Substitutions in a minibinder against a DUF6878 domain-containing protein

The surface that the binder covered on its target, a DUF6878 domain-containing protein from Pseudomonadota, combined exposed aromatic and aliphatic side chains with acidic groups from several helices, strands and loops. The binder was a helical miniprotein of 64 residues. The structures and all effects on binding described here came from computation rather than experiment.

Target sequence: MTDDTSTPGTGFDSACWLLRDQEFIRLCKSTLSENKTALFDALATAGIDTVEVTFNGHADEGQIDGAVADGEGADTDLQSIHVEIARVEWGNQIITRQTLAVKDAIEKLVHDLLEQTYSGWENNQGAYGDFLFDVVERSITLNFNERIETSELTQHVF

Starting binder: SLELLKAAIKSYDRFLNYDGADNAEEIMYEFAEGFAESQEDYDYAIEEMSKNYEKYLRRKARAQ

Here is the predicted structure of the unmutated complex.
């Protein structure tokens, strides 16, 4: 490792890259935990009990569908309330803060969880499922369905 | 090792997804050369990373 201030691609070092990537992963997991807490606090303040988010990936295309909220505050426009989230920038491995609409924060968290857990979920036959945010229990449950391609051989002789 | 090579390929994909990709094509070749211990591993790494790089280019084109 030559210098912490070096940019990637200047004197490439594979061992250094993996160490920096491992630190990036660690920081992303830490910020995900922090962002989960911040998001749940905002949802609880808005009177929202659950949020369900669906996703579908196929043929190298992925879509995170809209969020469906439930609870006394379910009519709240998720674009109208905001939350501060932490973000890790690859390369300098530092944490920055930004304010997002809750809807955007939910979508970011879902994307980050999918990439962390099942990277490549949109590839080939892909996967689909949903995330359930339970604000009362402070839990996120991922129901993940991986599509599997199989084939059957049949033979006919004439 | 194959496990280390696969971890490197995942690291490249992660790099592409988190907006760190100014020189992504150059880094692909540097990765393959740096982690592969054989021509077979090099070819495998290039094949896999090229798929991810092409996906990245499609995403960028759509986002713009």

At the start, binder helix 1 lay against the target's Trp17, Asp21, Phe24, Ile25, Trp90 and Glu115. Helix 2 covered target Phe12, Ser14, Trp17 and Leu18, while helix 3 reached target Asp60, Glu61 and Asn123. Each variant was made from, and compared with, the best design so far, called the parent sequence.

Variant 1. Phe31Leu, in binder helix 2, was strongly favored by the calculation. Leucine rested against target Phe12 and Trp17, as phenylalanine had, but the binder shifted. Its Ser11 settled against target Trp17 and lost a hydrogen bond to target Asp21. The smaller side chain may have let the helices sit more comfortably on the aromatic patch. This variant became the parent sequence.

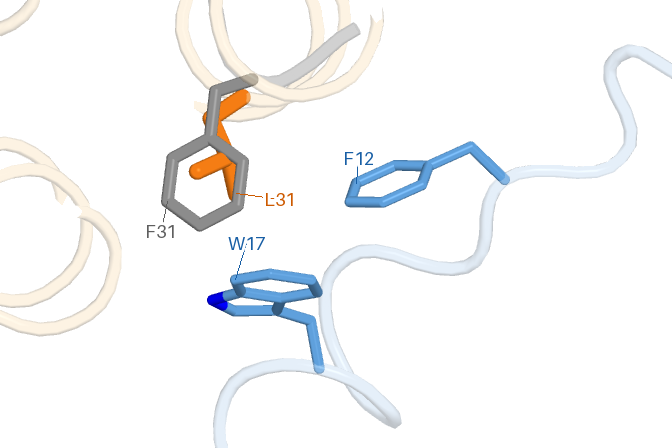
Phe31Leu beside target Phe12 and Trp17, with the old side chain in gray, the new one in orange and target residues in blue. The close-ups each come from a single predicted structure, whose polar contacts are dashed; the text counts only contacts that most of the models share.

Variant 2. The calculation strongly disfavored Ser11Arg/Ile27Leu. In the parent sequence, Ser11 on helix 1 hydrogen-bonded to target Trp17 and touched target Asp21, while Ile27 on helix 2 leaned on target Phe12 and Trp17. The variant could not be placed reliably on the target. A long, charged arginine may have been hard to accommodate, but its effect could not be separated from that of the leucine.

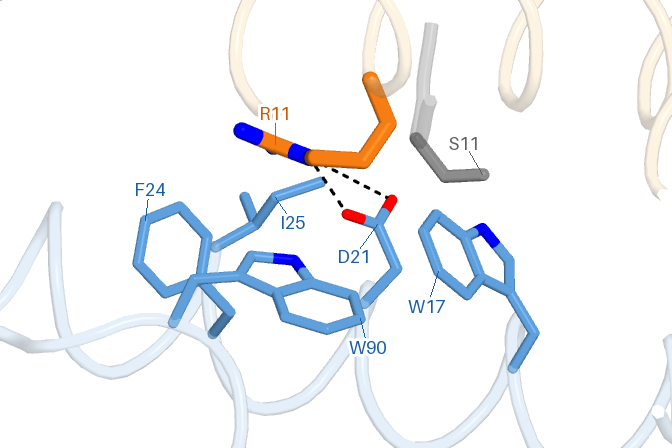
Ser11Arg among target Trp17, Asp21, Phe24, Ile25 and Trp90.

Variant 3. Arg14Phe, in helix 1, was heavily disfavored. The arginine had formed a salt bridge with target Asp21 while lying against target Phe24 and Ile25, a combination suited to its charged tip and hydrocarbon stem. Phenylalanine could offer only the nonpolar part, which may explain why no dependable binding arrangement emerged.

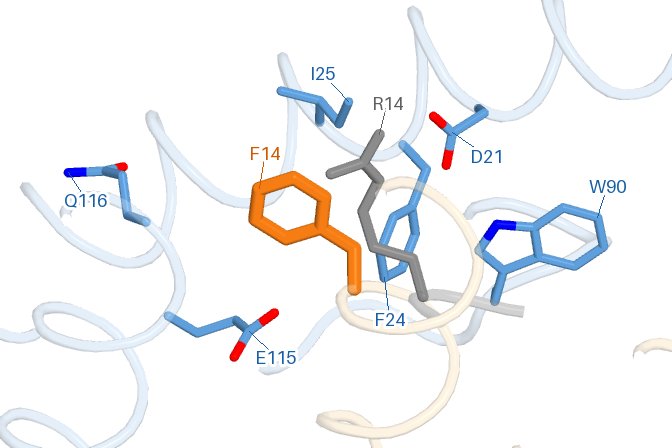
Arg14Phe with target Asp21, Phe24, Ile25, Trp90, Glu115 and Gln116.

Variant 4. Ser11Asn was strongly disfavored by the calculation, which left the binder's position uncertain. Asparagine can form hydrogen bonds as serine does, but its amide is larger and needs more partners when buried. It plausibly found too few in the space that serine had occupied between target Trp17 and Asp21.

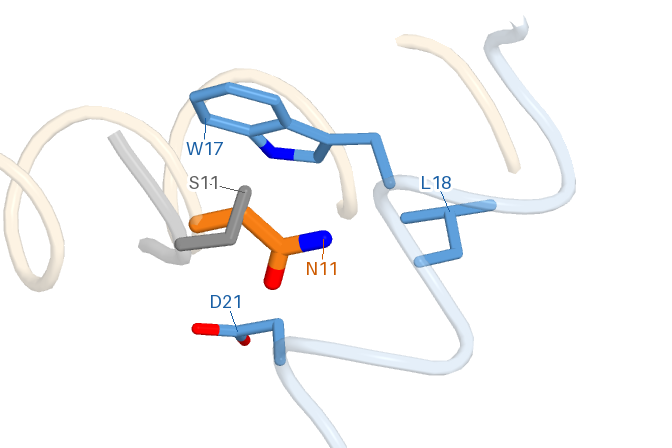
Ser11Asn near target Trp17, Leu18 and Asp21.

Variant 5. Arg14Val/Phe15Leu, at adjacent positions in helix 1, was disfavored by a wide margin. Valine could not reproduce the salt bridge to target Asp21, and leucine replaced a ring that had rested on target Trp17 and Trp90. No trustworthy complex was predicted. Losing the arginine may have been enough, given variant 3, so the binder's tolerance for Leu15 remained unknown.

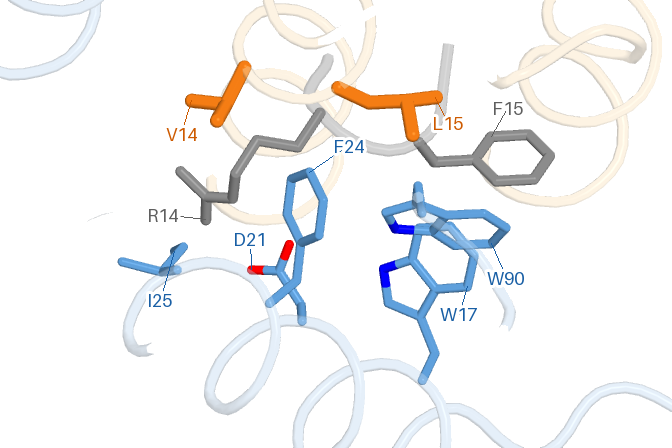
Arg14Val/Phe15Leu facing target Trp17, Asp21, Phe24, Ile25 and Trp90.

Variant 6. Gly20Asn, in the loop after binder helix 1, was neither favored nor disfavored. Neither residue kept up a contact with the target, so the added amide apparently had little to gain or disturb. The parent sequence retained its glycine.

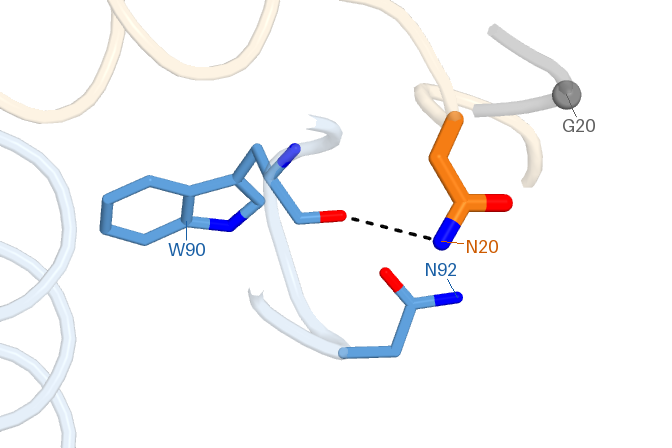
Gly20Asn with target Trp90 and Asn92, the old binder superimposed on the new pose.

Variant 7. The calculation was essentially indifferent to Phe35Leu, in helix 2. Leucine covered target Ser14 and Leu18 as the ring had, and binder Leu4 gained a contact with target Leu18. In this background, a sizeable nonpolar side chain seemed sufficient without being aromatic. The substitution was not carried forward.

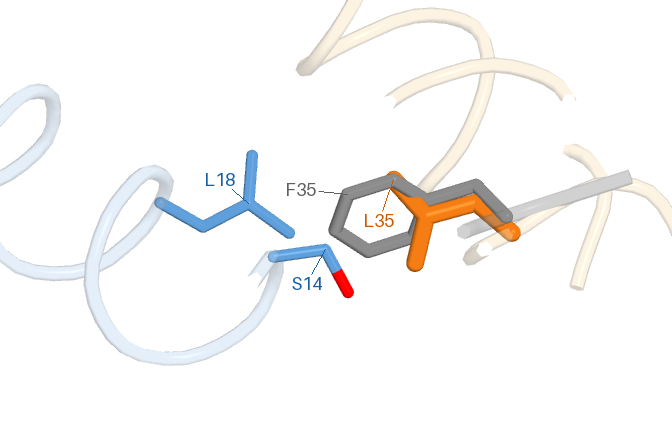
Phe35Leu next to target Ser14 and Leu18.

Variant 8. Ser11Ile/Glu30Leu was favored by the calculation. Ile11 gave up serine's hydrogen bond but stayed against target Trp17 and Asp21 and also reached target Leu18 and Trp90. On helix 2, Leu30 met target Phe12 as glutamate had, without bringing a charge to the ring. Binder Tyr18 traded packing against target Trp90 for a backbone-to-backbone hydrogen bond with it, and also engaged target Phe24 and Asp112. Meanwhile, binder Phe15 and Ile27 lost touch with target Trp17 and Phe12, respectively. Better nonpolar matching probably helped, though neither substitution was tested alone. Both entered the parent sequence.

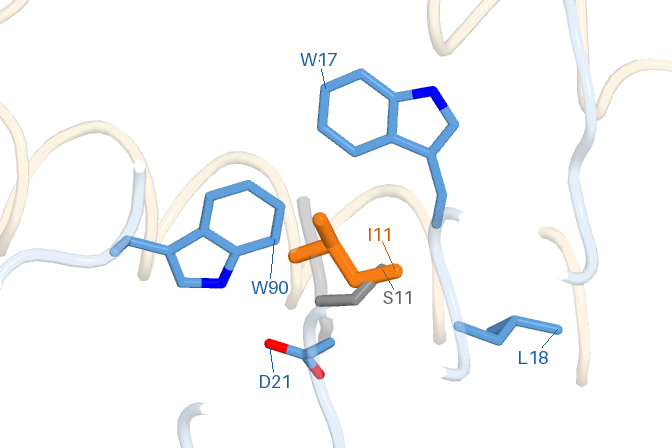
Ser11Ile among target Trp17, Leu18, Asp21 and Trp90.

Variant 9. Lys10Ile/Lys55Tyr was strongly disfavored. Lys10 on helix 1 had only grazed target Ser119, and isoleucine found no lasting partner. On helix 3, tyrosine stayed against target Asp60 and hydrogen-bonded to the backbone of target Asn123, but lacked the salt bridge that Lys55 had made with target Glu122. The binder moved, and its Tyr18 lost the hydrogen bonds to target Trp90 and Asp112. Removing positive charge near an acidic surface was a likely cost.

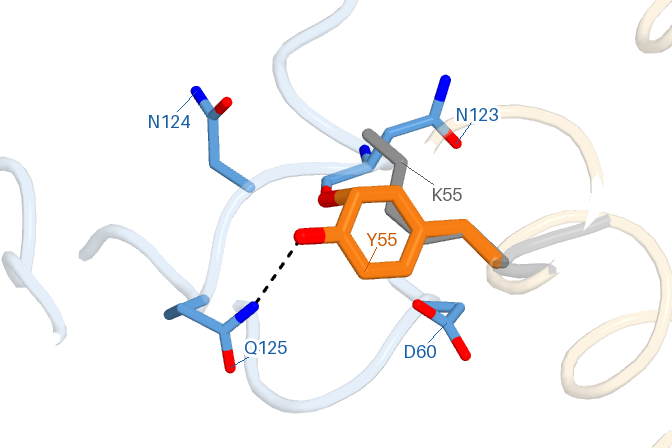
Lys55Tyr with target Asp60, Asn123, Asn124 and Gln125, the old binder superimposed on the new pose.

Variant 10. The calculation heavily disfavored Phe35Tyr. By this stage, binder Phe35 touched target Phe12, Ser14, Trp17 and Leu18. Tyrosine added a hydrogen bond to the Ser14 backbone but no longer met Trp17. Elsewhere, binder Asp19 came against target Trp90, and binder Tyr18 lost its backbone hydrogen bond to that residue. The hydroxyl may have unsettled a mostly nonpolar fit, at a cost that its new hydrogen bond did not repay.

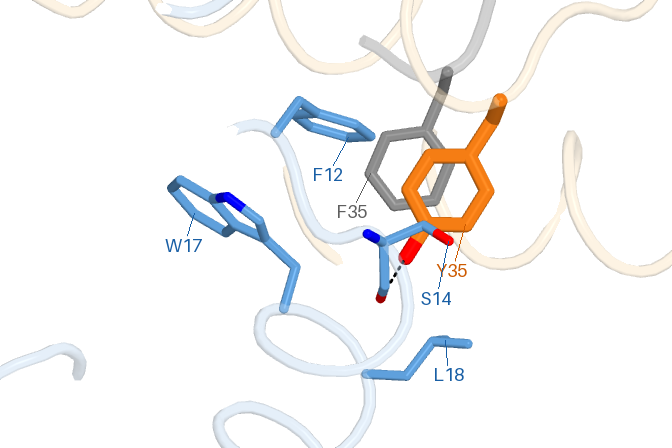
Phe35Tyr against target Phe12, Ser14, Trp17 and Leu18.

Variant 11. Asn17Leu/Phe35Val was sharply disfavored, and the binder had no well-defined placement. Asn17 on helix 1 had only brushed target His111 and Glu115, a polar setting with little to offer leucine. Valine, short and branched near the backbone, may have failed to span the patch from target Phe12 to Leu18 that phenylalanine had covered. Either substitution, or both, could have been responsible.

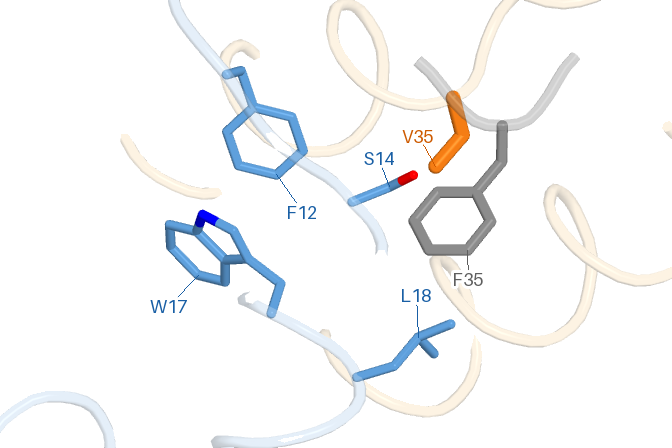
Phe35Val with target Phe12, Ser14, Trp17 and Leu18.

Variant 12. Ala7Phe/Lys55Tyr was strongly disfavored by the calculation. Ala7 on helix 1 had sat just within reach of target Leu18, where a large ring might have caused crowding, and replacing Lys55 again removed the charge paired with target Glu122. The modelled complex was too uncertain to supply new contacts. Together with variant 9, this cast suspicion on Lys55Tyr without isolating it.

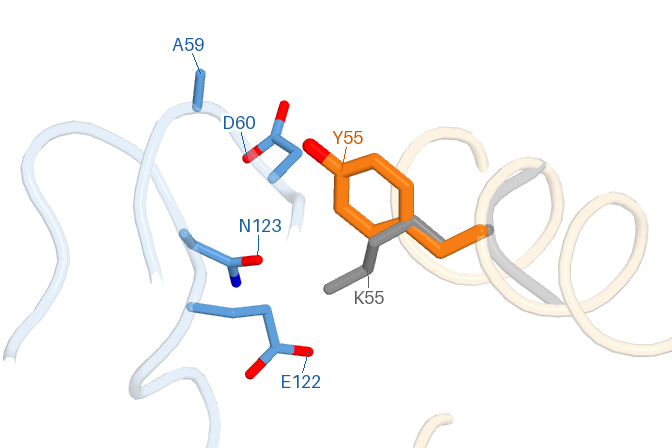
Lys55Tyr near target Ala59, Asp60, Glu122 and Asn123, the variant overlaid on the earlier design's pose.

Variant 13. Arg14Ala was disfavored by a large margin and yielded no reliable complex. A methyl group could neither pair with target Asp21 nor be expected to extend across target Phe24 and Ile25. Aromatic, branched and small replacements had now all fared badly, suggesting that this position needed arginine's charge, perhaps along with its reach.

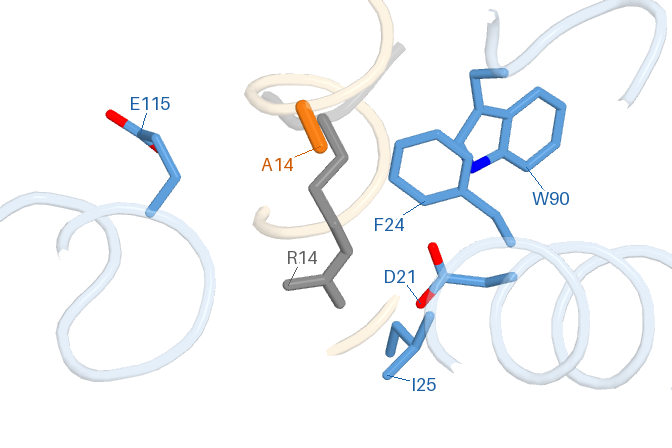
Arg14Ala with target Asp21, Phe24, Ile25, Trp90 and Glu115, the variant overlaid on the earlier design's pose.

Variant 14. The calculation favored Asp19Gly, in the loop after helix 1. Aspartate had held a negative charge close to target Glu89, whereas glycine merely skimmed target Glu89 and Trp90. Binder Leu31 picked up contact with target Phe12, and binder Lys55 moved its packing from target Asp60 to Glu122. Relief of repulsion was the simplest explanation, although glycine's backbone freedom may also have helped. The parent sequence took on Gly19.

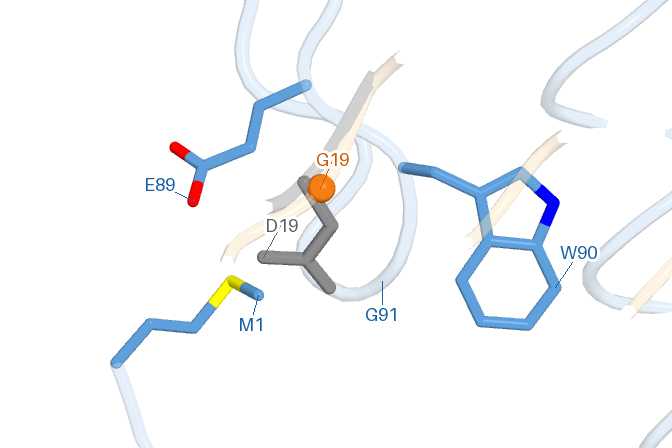
Asp19Gly beside target Met1, Glu89, Trp90 and Gly91.

Variant 15. Asn17Lys/Gly20Asn was favored. Where Asn17 had hardly reached target Glu115, lysine lay along it and formed salt bridges with it and with target Glu122, although binder Lys55 stopped packing against the latter. Binder position 20 remained at the fringe of target Glu89. Because Gly20Asn alone had been neutral in an earlier background, the lysine probably supplied the gain. Both substitutions were carried forward.

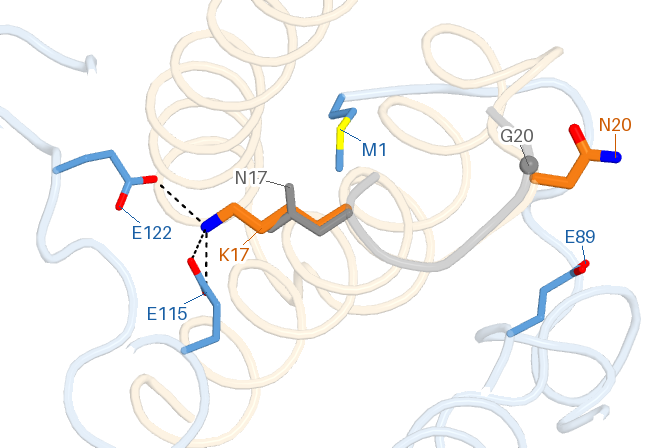
Asn17Lys/Gly20Asn with target Met1, Glu89, Glu115 and Glu122.

Variant 16. Lys17Gln/Asn20Met was strongly disfavored by the calculation. Neutral glutamine lost the salt bridges to target Glu115 and Glu122 and held no stable contact, while methionine only grazed target Trp90. The binder shifted, drawing its Ile11 off target Trp90 and its Arg14 off target Ile25. New packing by binder Arg14 and Phe15 evidently did not compensate. The result fitted a benefit from positive charge at position 17, though the methionine may have contributed.

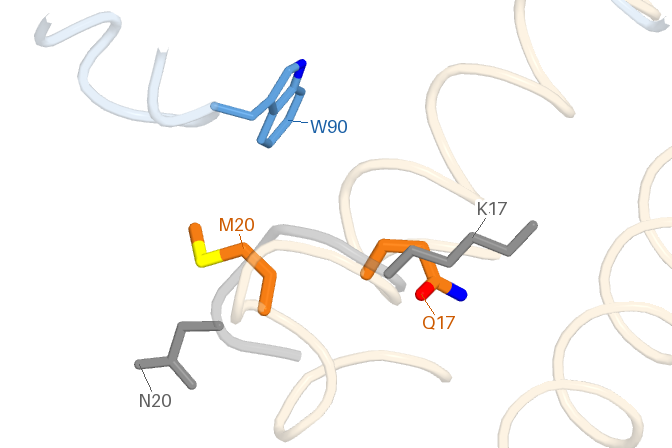
Lys17Gln/Asn20Met with target Trp90, the old binder superimposed on the new pose.

The best design overall was variant 15, which carried Ser11Ile/Asn17Lys/Asp19Gly/Gly20Asn/Glu30Leu/Phe31Leu. The calculation strongly favored it over the start, and its interface was predicted with confidence.

Final binder: SLELLKAAIKIYDRFLKYGNADNAEEIMYLLAEGFAESQEDYDYAIEEMSKNYEKYLRRKARAQ

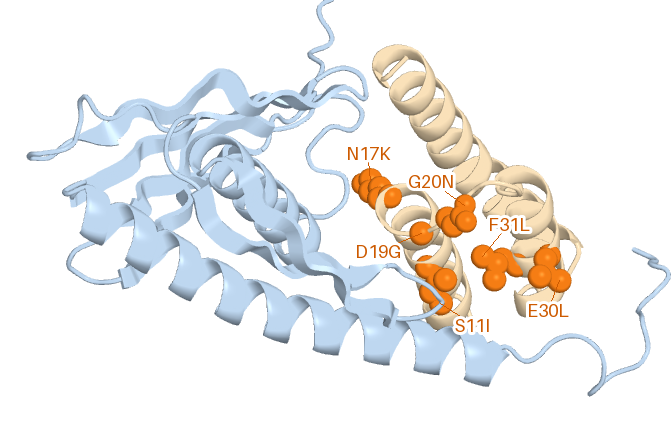
The whole final complex, with the target in pale blue, the binder in pale orange and side chains that differ from the start as orange spheres.

Against this target, the predictions favored a nonpolar center flanked by positive charge. The center used binder Ile11, Phe15, Ile27, Leu30, Leu31 and Phe35 to cover target Phe12, Trp17, Leu18 and Trp90. Leucine suited position 31 much better than phenylalanine, while position 35 accepted either when they were compared. Around the center, binder Arg14 paired with target Asp21, binder Lys17 with target Glu115 and Glu122, and binder Arg58 with target Asp60. Binder Lys55 hydrogen-bonded to target Asn123, and binder Tyr18 to target Asp112 and the Trp90 backbone, although Tyr18 and Arg58 were never varied.

The predictions argued against nonpolar replacements for binder Arg14, larger polar residues at position 11, tyrosine at position 35 and an acidic residue at position 19. Less certainly, because the evidence came from paired substitutions, they also argued against valine at position 35 and against giving up the lysines at positions 17 and 55.